The target was a HIT family protein from Halobacteria.

Target sequence: MSDCVFCEIVADAESAHRLYEDDRTLAVLDDAPAATGHALVVPKAHHETLTDMPGDLASAVFWTVQRVAAGIEDALDPDGVSVVQSNGAAAGQEIGHAHVHVVPRHGDDDVTVSWPDDGEVDAETARRLRDAL

Starting nanobody, numbered sequentially along the chain: QVKLQESGGGLVQPGGSLRLSCASSVPLSRFTAVGWYRQAPGKQRELVAGILKSGSTRYADSVKGRFTISRDDAKNTVFLQMNSLTTEDTAVYYCNASRLVGLDYEEYWGQGTQVTVSS

A model of the two together, with the target as the first chain:
């Protein structure tokens, strides 16, 4: 048995409320949602992070994200939608299978997606990043 | 009750073109996404092209640059223009439409139209 809950959901060995499925991607409701309609989008193939995924699979995943977000807008009329994908434990990734959160937002909700904004731009860091791209 | 009806399939020579149409019994604005899938003999059904209500499109890599999806909301019709056809495009093509109603996913399929690319 895999230790990955998303692989188990993809294999239909773990139950989930499915929202959309194609040959490469799956969307389900989060079973501990931050908001009504909080969805997760995953590649069916097991890849731990966004950068591990082949480019065509990453593209398929993010089109499904766009589709789910649009569906949430139509069905729930939220004030906004947050799309969050984290890679690595320091970023808050708890499950080692890439997954994208699609979270309906409302003006006074208690969902928090934030980071400090008091850093400064470092031109040497920018140069190093450009050289690596 | 939602009905989707495809038309425009047929036999065409390699390099040729076809235009598929999918007429919806309800306004397309009721759907989040509409699109085209295909299934070749012995293969899994695959997404060919999709278009969201916003106009955002996606294409399978195998058809990019050759196929164009579009929609005419006034006529409740979705189109797939297929150019530069090859024998690998031979399949039954299905119109698909979907939406969320609350948190329930609703999906509708046409009956399919055969496209055969053969010399």
């Amino acid at each position: 048995m895999s230790d990955c809950v998303f692989c188990e959901i993809v294999a239909d060995a773990e139950s989930a409320h499915r929202l959309y499925e194609d040959d490469r991607t799956l969307a389900v409701l989060d079973d501990a949602p931050a908001a009504t309609g909080h969805a997760l989008v995953v590649p069916k193939a097991h890849h731990e992070t966004l950068t591990d995924m082949p480019g065509d699979l990453a593209s398929a995943v993010f089109w499904t994200v766009q589709r789910v977000a649009a569906g949430i807008e139509d069905a729930l009329d939220p004030d906004g939608v947050s799309v969050v994908q984290s890679n690595g434990a320091a970023a808050g990734q708890e499950i080692g299978h890439a997954h994208v959160h699609v979270v309906p937002r409302h003006g006074d909700d208690d969902v928090t997606v934030s980071w400090p904004d008091d850093g400064e731009v470092d031109a040497e860091t920018a140069r190093r990043l450009r050289d690596a791209l | 009750q939602v009905k989707l009806q495809e038309s425009g399939g047929g036999l065409v020579q390699p390099g040729g073109s076809l235009r598929l149409s999918c007429a919806s019994s309800v306004p397309l604005s009721r759907f989040t996404a509409v699109g085209w899938y295909r299934q070749a003999p012995g293969k899994q059904r695959e997404l060919v092209a999709g278009i969201l209500k916003s106009g955002s499109t996606r294409y399978a890599d195998s058809v990019k640059g050759r196929f164009t999806i579009s929609r005419d909301d006034a006529k409740n019709t979705v189109f797939l223009q297929m150019n530069s056809l090859t024998t690998e495009d031979t399949a039954v093509y299905y119109c698909n439409a979907s939406r969320l109603v609350g948190l329930d996913y609703e999906e509708y399929w046409g009956q399919g139209t055969q496209v055969t690319v053969s010399s």

All structures and binding effects described here are model predictions, and experiments might show otherwise.

The first round tested A33V in CDR1 of the nanobody, where Ala33 rested against Arg67 on a target helix. The mutation was predicted to destabilize the complex severely, and the starting design remained the incumbent, the best design so far. No reliable binding arrangement emerged. Valine branches close to the backbone, and the space beside Arg67 may have held little more than a methyl group.

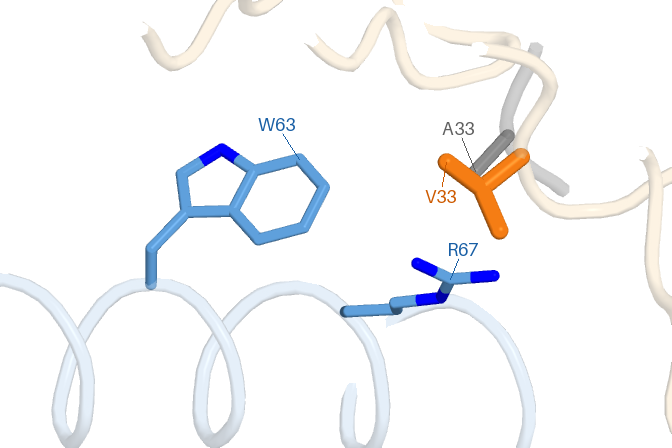
The A33V site with target Trp63 and Arg67, showing the old side chain in gray, the new one in orange and target residues in blue. Each close-up shows one of several predicted models, with close polar atoms joined by dashes; the description keeps to bonds found in a majority of the models.

Round two introduced F31N, also in CDR1, at a phenylalanine with no consistent target contact. Computed binding went down sharply, and the mutation was discarded. The variant could not be placed on the target with confidence. Interface contacts did not explain this, although the aromatic ring may have supported the shape of its own loop.

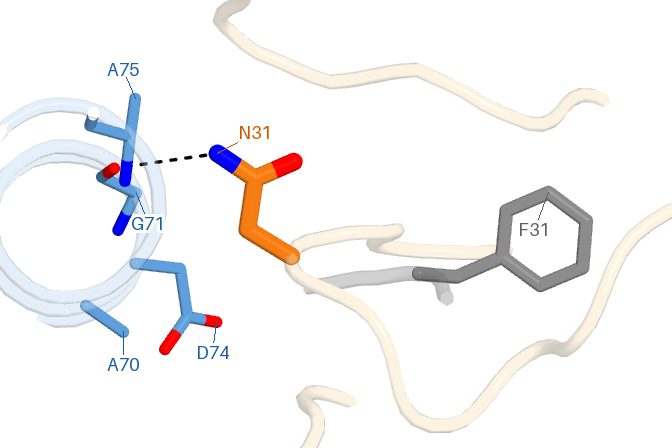
F31N shown with target Ala70, Gly71, Asp74 and Ala75.

In CDR2, Ser56 formed a hydrogen bond with the target's Gln66, and round three replaced it through S56I. Predicted affinity decreased greatly, leaving the incumbent in place. The variant had no dependable bound structure. Isoleucine removed the hydroxyl and added a bulky, branched group, either of which might have mattered on this evidence alone.

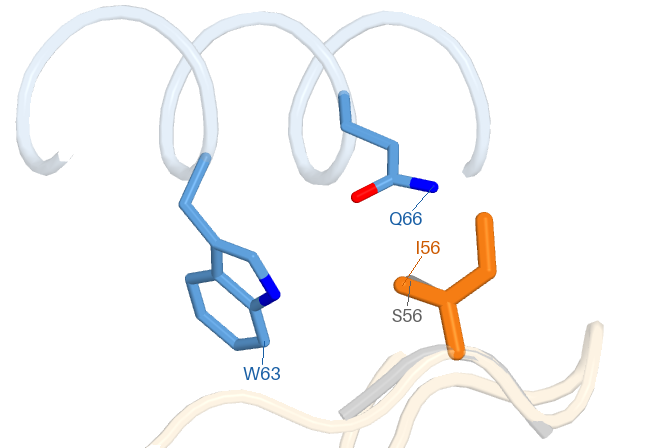
S56I laid onto the earlier design's pose, beside target Trp63 and Gln66.

Round four made the CDR2 mutation L52Y. Leu52 lay against Trp63, Gln66 and Arg67, which occupied neighboring turns of the target helix. The substitution was computed to be highly unfavorable and was dropped. With tyrosine, the binding arrangement became uncertain, suggesting that a long, rigid ring could not fit where leucine had met the tryptophan and the nonpolar stems of the other side chains.

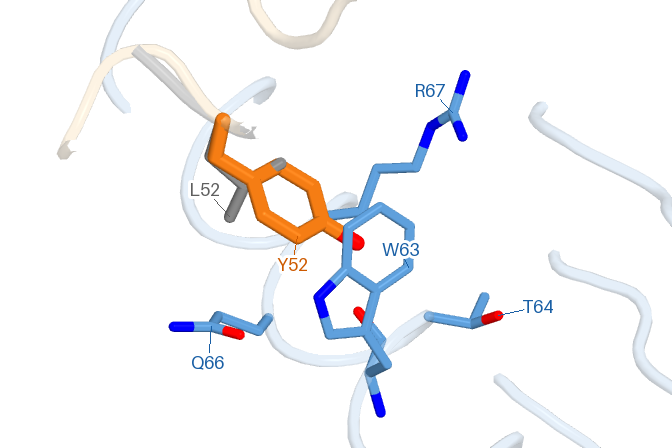
L52Y superimposed on the earlier design's pose, with target Trp63, Thr64, Gln66 and Arg67.

The adjacent CDR2 residue, Lys53, formed a salt bridge with target Asp74 and was changed by K53R in round five. This was predicted to boost binding, and the variant became the incumbent. Arginine kept the salt bridge. Elsewhere, the nanobody gained hydrogen bonds from Ser54 to Gln66 and from Ser56 to Trp63, the latter involving the backbone. Its Arg58 formed a salt bridge with Asp23, while its Tyr37 lost a hydrogen bond to Tyr20. The benefit may have come from this wider resettling more than from the charge pair itself.

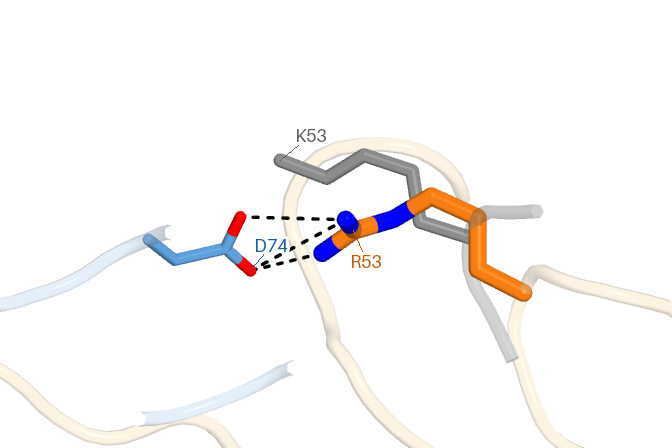
K53R shown with target Asp74.

Round six applied R58H in CDR2. In the incumbent, Arg58 formed salt bridges with Asp22 and Asp23 in a target loop and leaned on Ala60 and Trp63 in the helix. Predicted affinity increased greatly, and the mutation was carried forward alongside K53R.

His58 retained only the contact with Trp63. In the nanobody framework, Tyr37 regained its hydrogen bond to Tyr20 and added one to Arg67, while Gln44 came against Asp23. The recently acquired hydrogen bonds of Ser54 and Ser56 disappeared, as did a salt bridge between nanobody Asp61 and target Arg24. A compact ring beside the tryptophan may have let the framework sit more closely. Salt bridges near solvent can also be worth less than they appear, because both partners must shed water to form them.

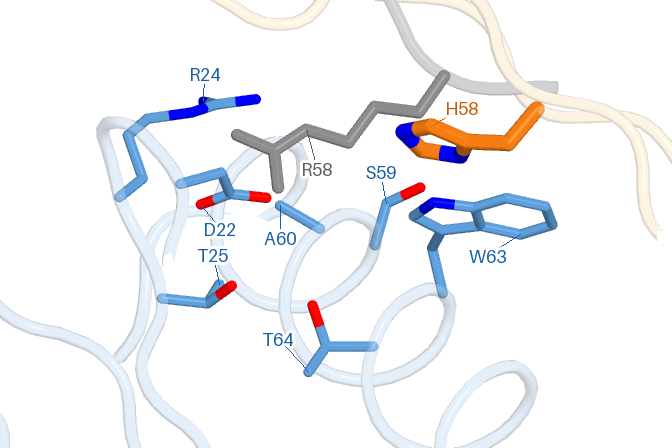
R58H among target Asp22, Arg24, Thr25, Ser59, Ala60, Trp63 and Thr64.

Round seven turned to CDR3 with Y105F. Tyr105 lay over Leu19 and Tyr20 on a target strand and hydrogen-bonded to Arg67. Computed binding was essentially unchanged, so the incumbent stood. Phenylalanine preserved the strand contacts without the hydrogen bond, and nanobody Leu52 lost its contact with Arg67. The tyrosine hydroxyl apparently contributed little overall.

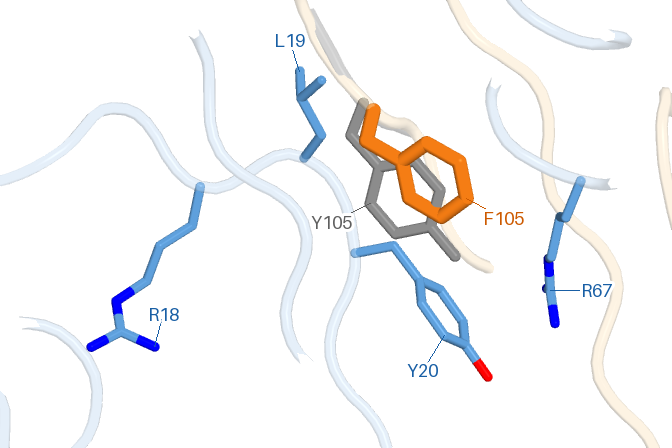
Y105F with target Arg18, Leu19, Tyr20 and Arg67.

Round eight tested S56D at the CDR2 serine that still hydrogen-bonded to target Gln66. The mutation was predicted to diminish binding strongly and was rejected. No credible complex was obtained. Aspartate can accept a hydrogen bond from glutamine, but it also brings a negative charge, which may have been costly to shield from water beside the uncharged Gln66 and Trp63.

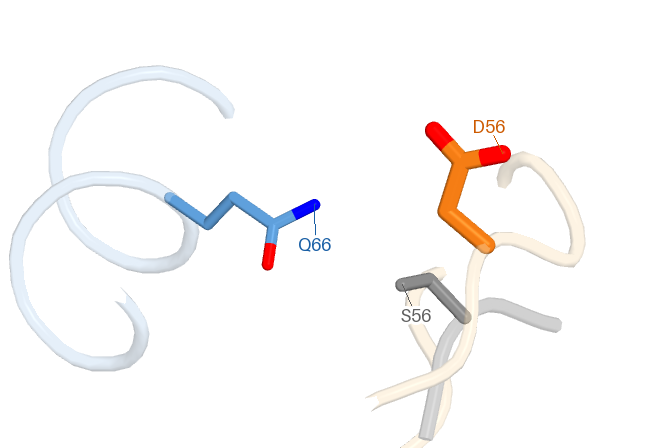
S56D next to target Gln66.

Gly50, in CDR2, only grazed the target's Trp63, and round nine substituted it through G50V. A large destabilization of the complex was predicted, and the incumbent was kept. The variant found no well-defined position on the target. What looked like a gap to fill may have been the clearance that the tryptophan needed, or the nanobody may have relied on glycine's backbone freedom.

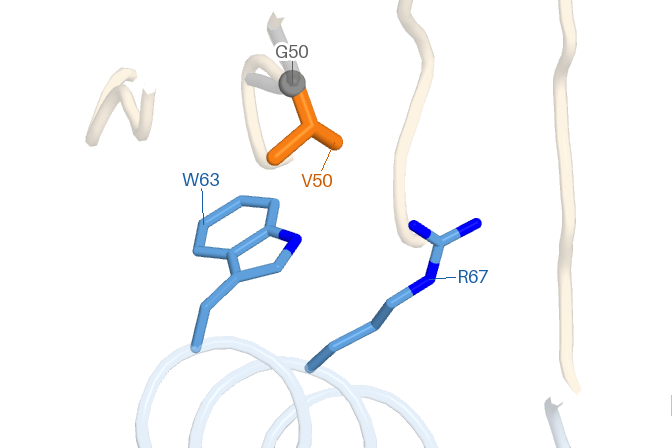
G50V placed on the earlier design's pose, near target Trp63 and Arg67.

In round ten, G102L altered a CDR3 glycine that lightly brushed Ala75 and Leu76 on the target helix. Computed binding fell steeply, and glycine was retained. Despite its size, Leu102 made only marginal contact with Ala75. The neighboring Leu103 gained a contact with target Gly37 and lost one with Leu29, while nanobody Thr32 parted from Gly71. The added side chain seemed to have displaced the loop without finding a useful surface of its own.

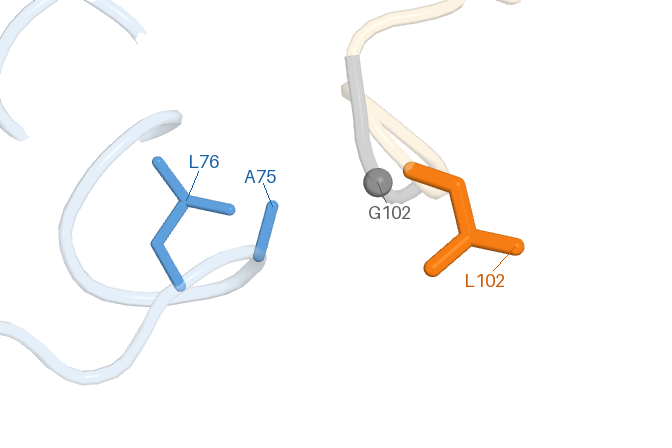
G102L beside target Ala75 and Leu76.

Round eleven examined S56P, again replacing the hydrogen-bond partner of target Gln66. Predicted affinity stayed about level, and the mutation was not adopted. Proline made only glancing contact with Trp63 and Gln66. The serine's hydrogen bond therefore appeared dispensable, and the earlier losses with isoleucine and aspartate more likely reflected bulk, charge or backbone preference. Proline is compact and uncharged, and it often suits a turn.

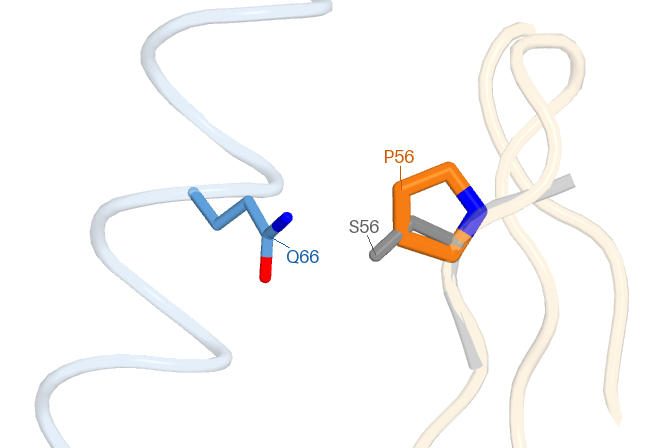
S56P shown with target Gln66.

The mutation in round twelve was T32Y, in CDR1. Thr32 sat against target Ala70 and Gly71 and formed a hydrogen bond with Asp74. The change was computed to be very unfavorable, so the incumbent remained. The bound arrangement could no longer be predicted reliably. Alanine and glycine give a helix a flat face that permits close approach, and a tyrosine probably held the nanobody too far from it.

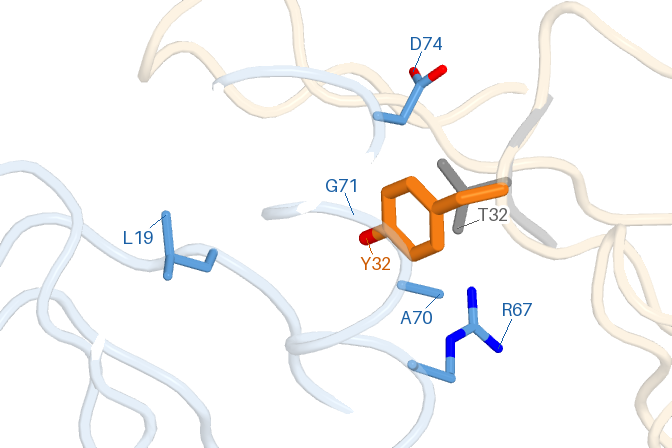
T32Y with target Leu19, Arg67, Ala70, Gly71 and Asp74.

Round thirteen introduced Y105L at the CDR3 tyrosine that covered target Leu19 and Tyr20 and hydrogen-bonded to Arg67. The mutation was predicted to stabilize the complex, and it joined K53R and R58H in a new incumbent. Leu105 touched only Tyr20, and its neighbor Asp104 gained a hydrogen bond to target His17. Contacts of nanobody Thr32 with Gly71 and of Leu100 with Ile72 were lost. Since removing the hydroxyl alone had been neutral, the gain plausibly came from exchanging the ring for a smaller hydrophobic group that let CDR3 settle differently.

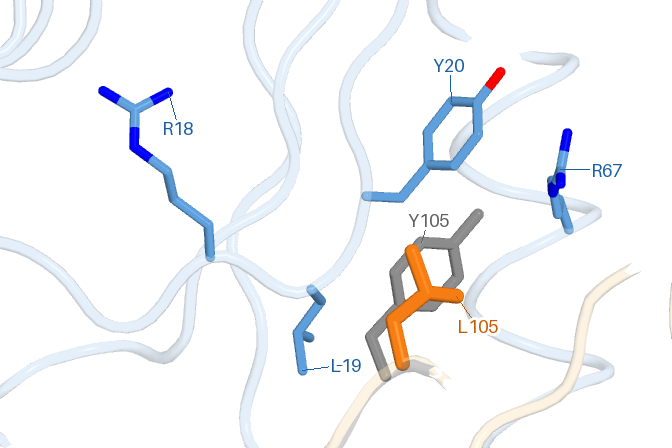
Y105L alongside target Arg18, Leu19, Tyr20 and Arg67.

Round fourteen repeated S56D on the updated incumbent, in which Ser56 kept its hydrogen bond to target Gln66. Predicted affinity dropped markedly, and serine stayed. Once again there was no trustworthy bound structure, consistent with a local intolerance of aspartate that the change in CDR3 had not relieved.

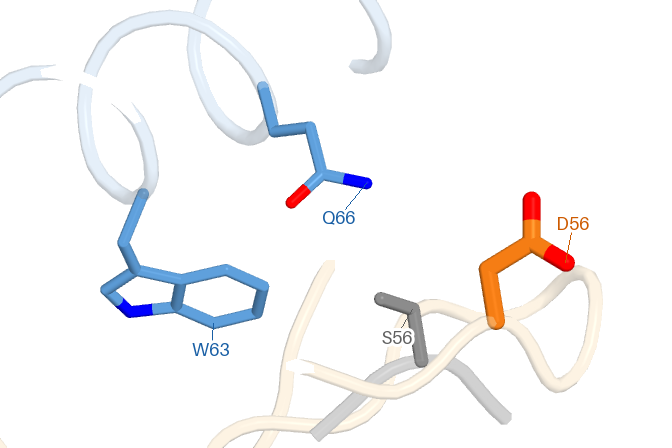
S56D with target Trp63 and Gln66.

In round fifteen, R53K restored the original CDR2 lysine in place of the arginine paired with target Asp74. Computed binding scarcely moved, and the incumbent kept arginine. Lysine formed the same salt bridge, and nanobody Thr32 recovered its contact with Gly71. The earlier advantage of arginine thus seemed to depend on the surrounding design. With His58 and Leu105 present, either positive side chain served.

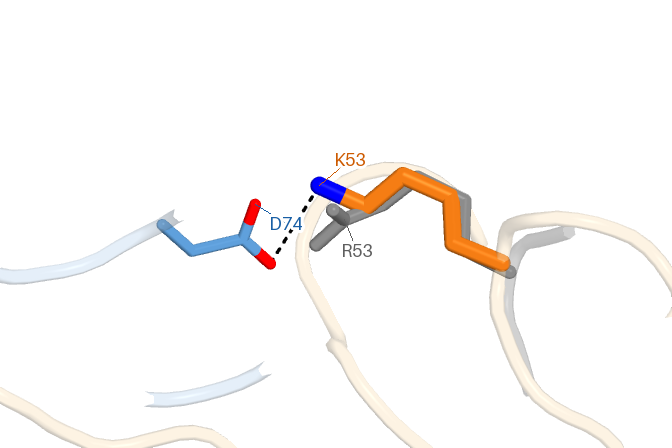
R53K shown with target Asp74.

Round sixteen tried G50R at the CDR2 glycine that lay just within reach of target Trp63. The mutation was predicted to diminish binding drastically and was set aside. No convincing complex resulted. Arginine is long and charged whereas valine is short and nonpolar, so their shared outcome pointed to a lack of room, or a need for glycine's flexibility, more than to a particular chemistry. Proximity to the target's positive Arg67 may have added a further penalty.

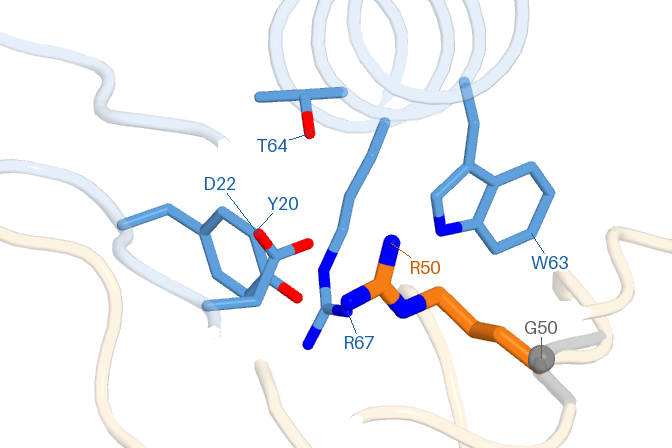
G50R overlaid on the earlier design's pose, with target Tyr20, Asp22, Trp63, Thr64 and Arg67.

Round seventeen returned to T32Y, with Thr32 now touching target Ala70 and hydrogen-bonding to Asp74, though no longer meeting Gly71. Computed binding went down by a wide margin, and threonine was kept. The variant again lacked a reliable position on the target. The loss of the Gly71 contact had apparently not opened enough space for an aromatic ring.

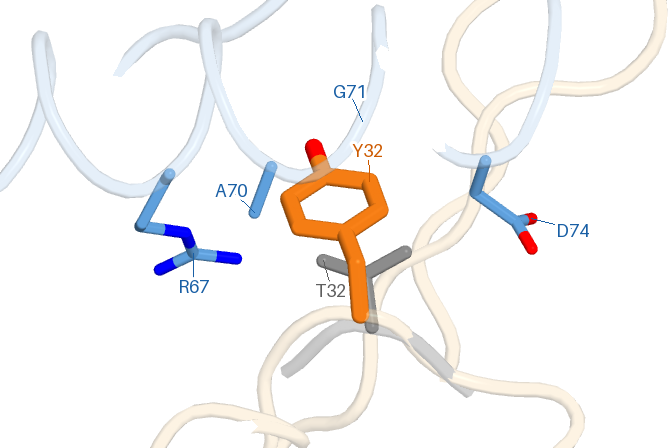
T32Y near target Arg67, Ala70, Gly71 and Asp74.

Round eighteen retested S56P, with Ser56 still hydrogen-bonded to target Gln66. The effect on predicted affinity was negligible, and the incumbent was unchanged. As before, proline only skimmed Trp63 and Gln66, supporting the inference that a compact, neutral residue mattered more here than the hydrogen bond.

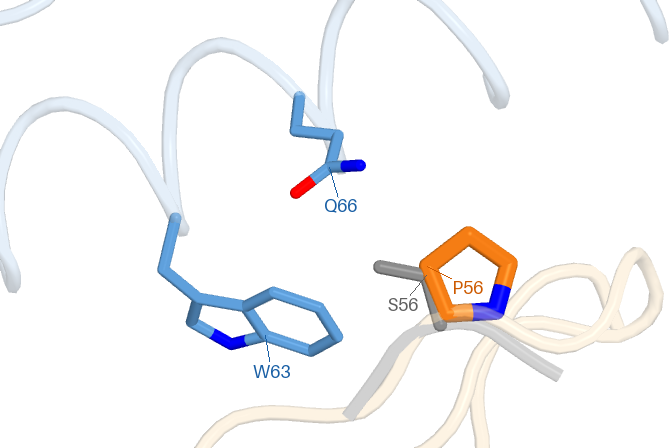
S56P beside target Trp63 and Gln66.

The best design overall carried K53R, R58H and Y105L. Its predicted affinity was far higher than that of the starting nanobody, and its interface was modelled with confidence.

Final sequence: QVKLQESGGGLVQPGGSLRLSCASSVPLSRFTAVGWYRQAPGKQRELVAGILRSGSTHYADSVKGRFTISRDDAKNTVFLQMNSLTTEDTAVYYCNASRLVGLDLEEYWGQGTQVTVSS

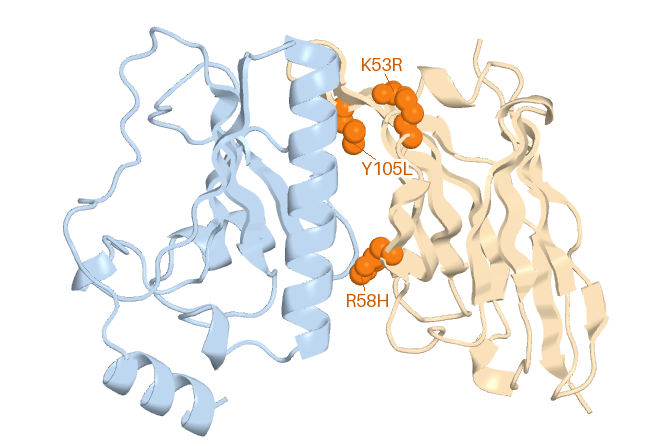
The whole final complex, with the target in pale blue, the nanobody in pale orange and the side chains that differ from the start as orange spheres.

Taken together, the predictions favored a close fit along the target helix running from Trp63 to Leu76. On the nanobody, this meant a small residue at position 32 beside Ala70 and Asp74, alanine at 33 against Arg67, and leucine at 52 across Trp63, Gln66 and Arg67. Position 53 worked with either lysine or arginine opposite Asp74, while position 56 accepted compact, neutral serine or proline. Histidine was preferred to arginine at 58 beside Trp63, and leucine to an aromatic ring at 105 against Tyr20. The modelled interface also included hydrogen bonds from nanobody Tyr37 to Tyr20 and Arg67, from Ser98 to Arg67 and from Asp104 to His17, along with contacts of Leu100 with Gly71 and of Leu103 with Leu29 and Leu76, although none of these positions was varied.

The predictions disfavored added bulk at positions 32, 33 and 52, isoleucine or aspartate at 56, and the side chains tried in place of Gly50 and Gly102. They also favored keeping Phe31, despite its lack of steady target contact. Against this target, computed binding gained more from shortening side chains at 58 and 105, even at the cost of salt bridges or a hydrogen bond, than from filling apparent gaps.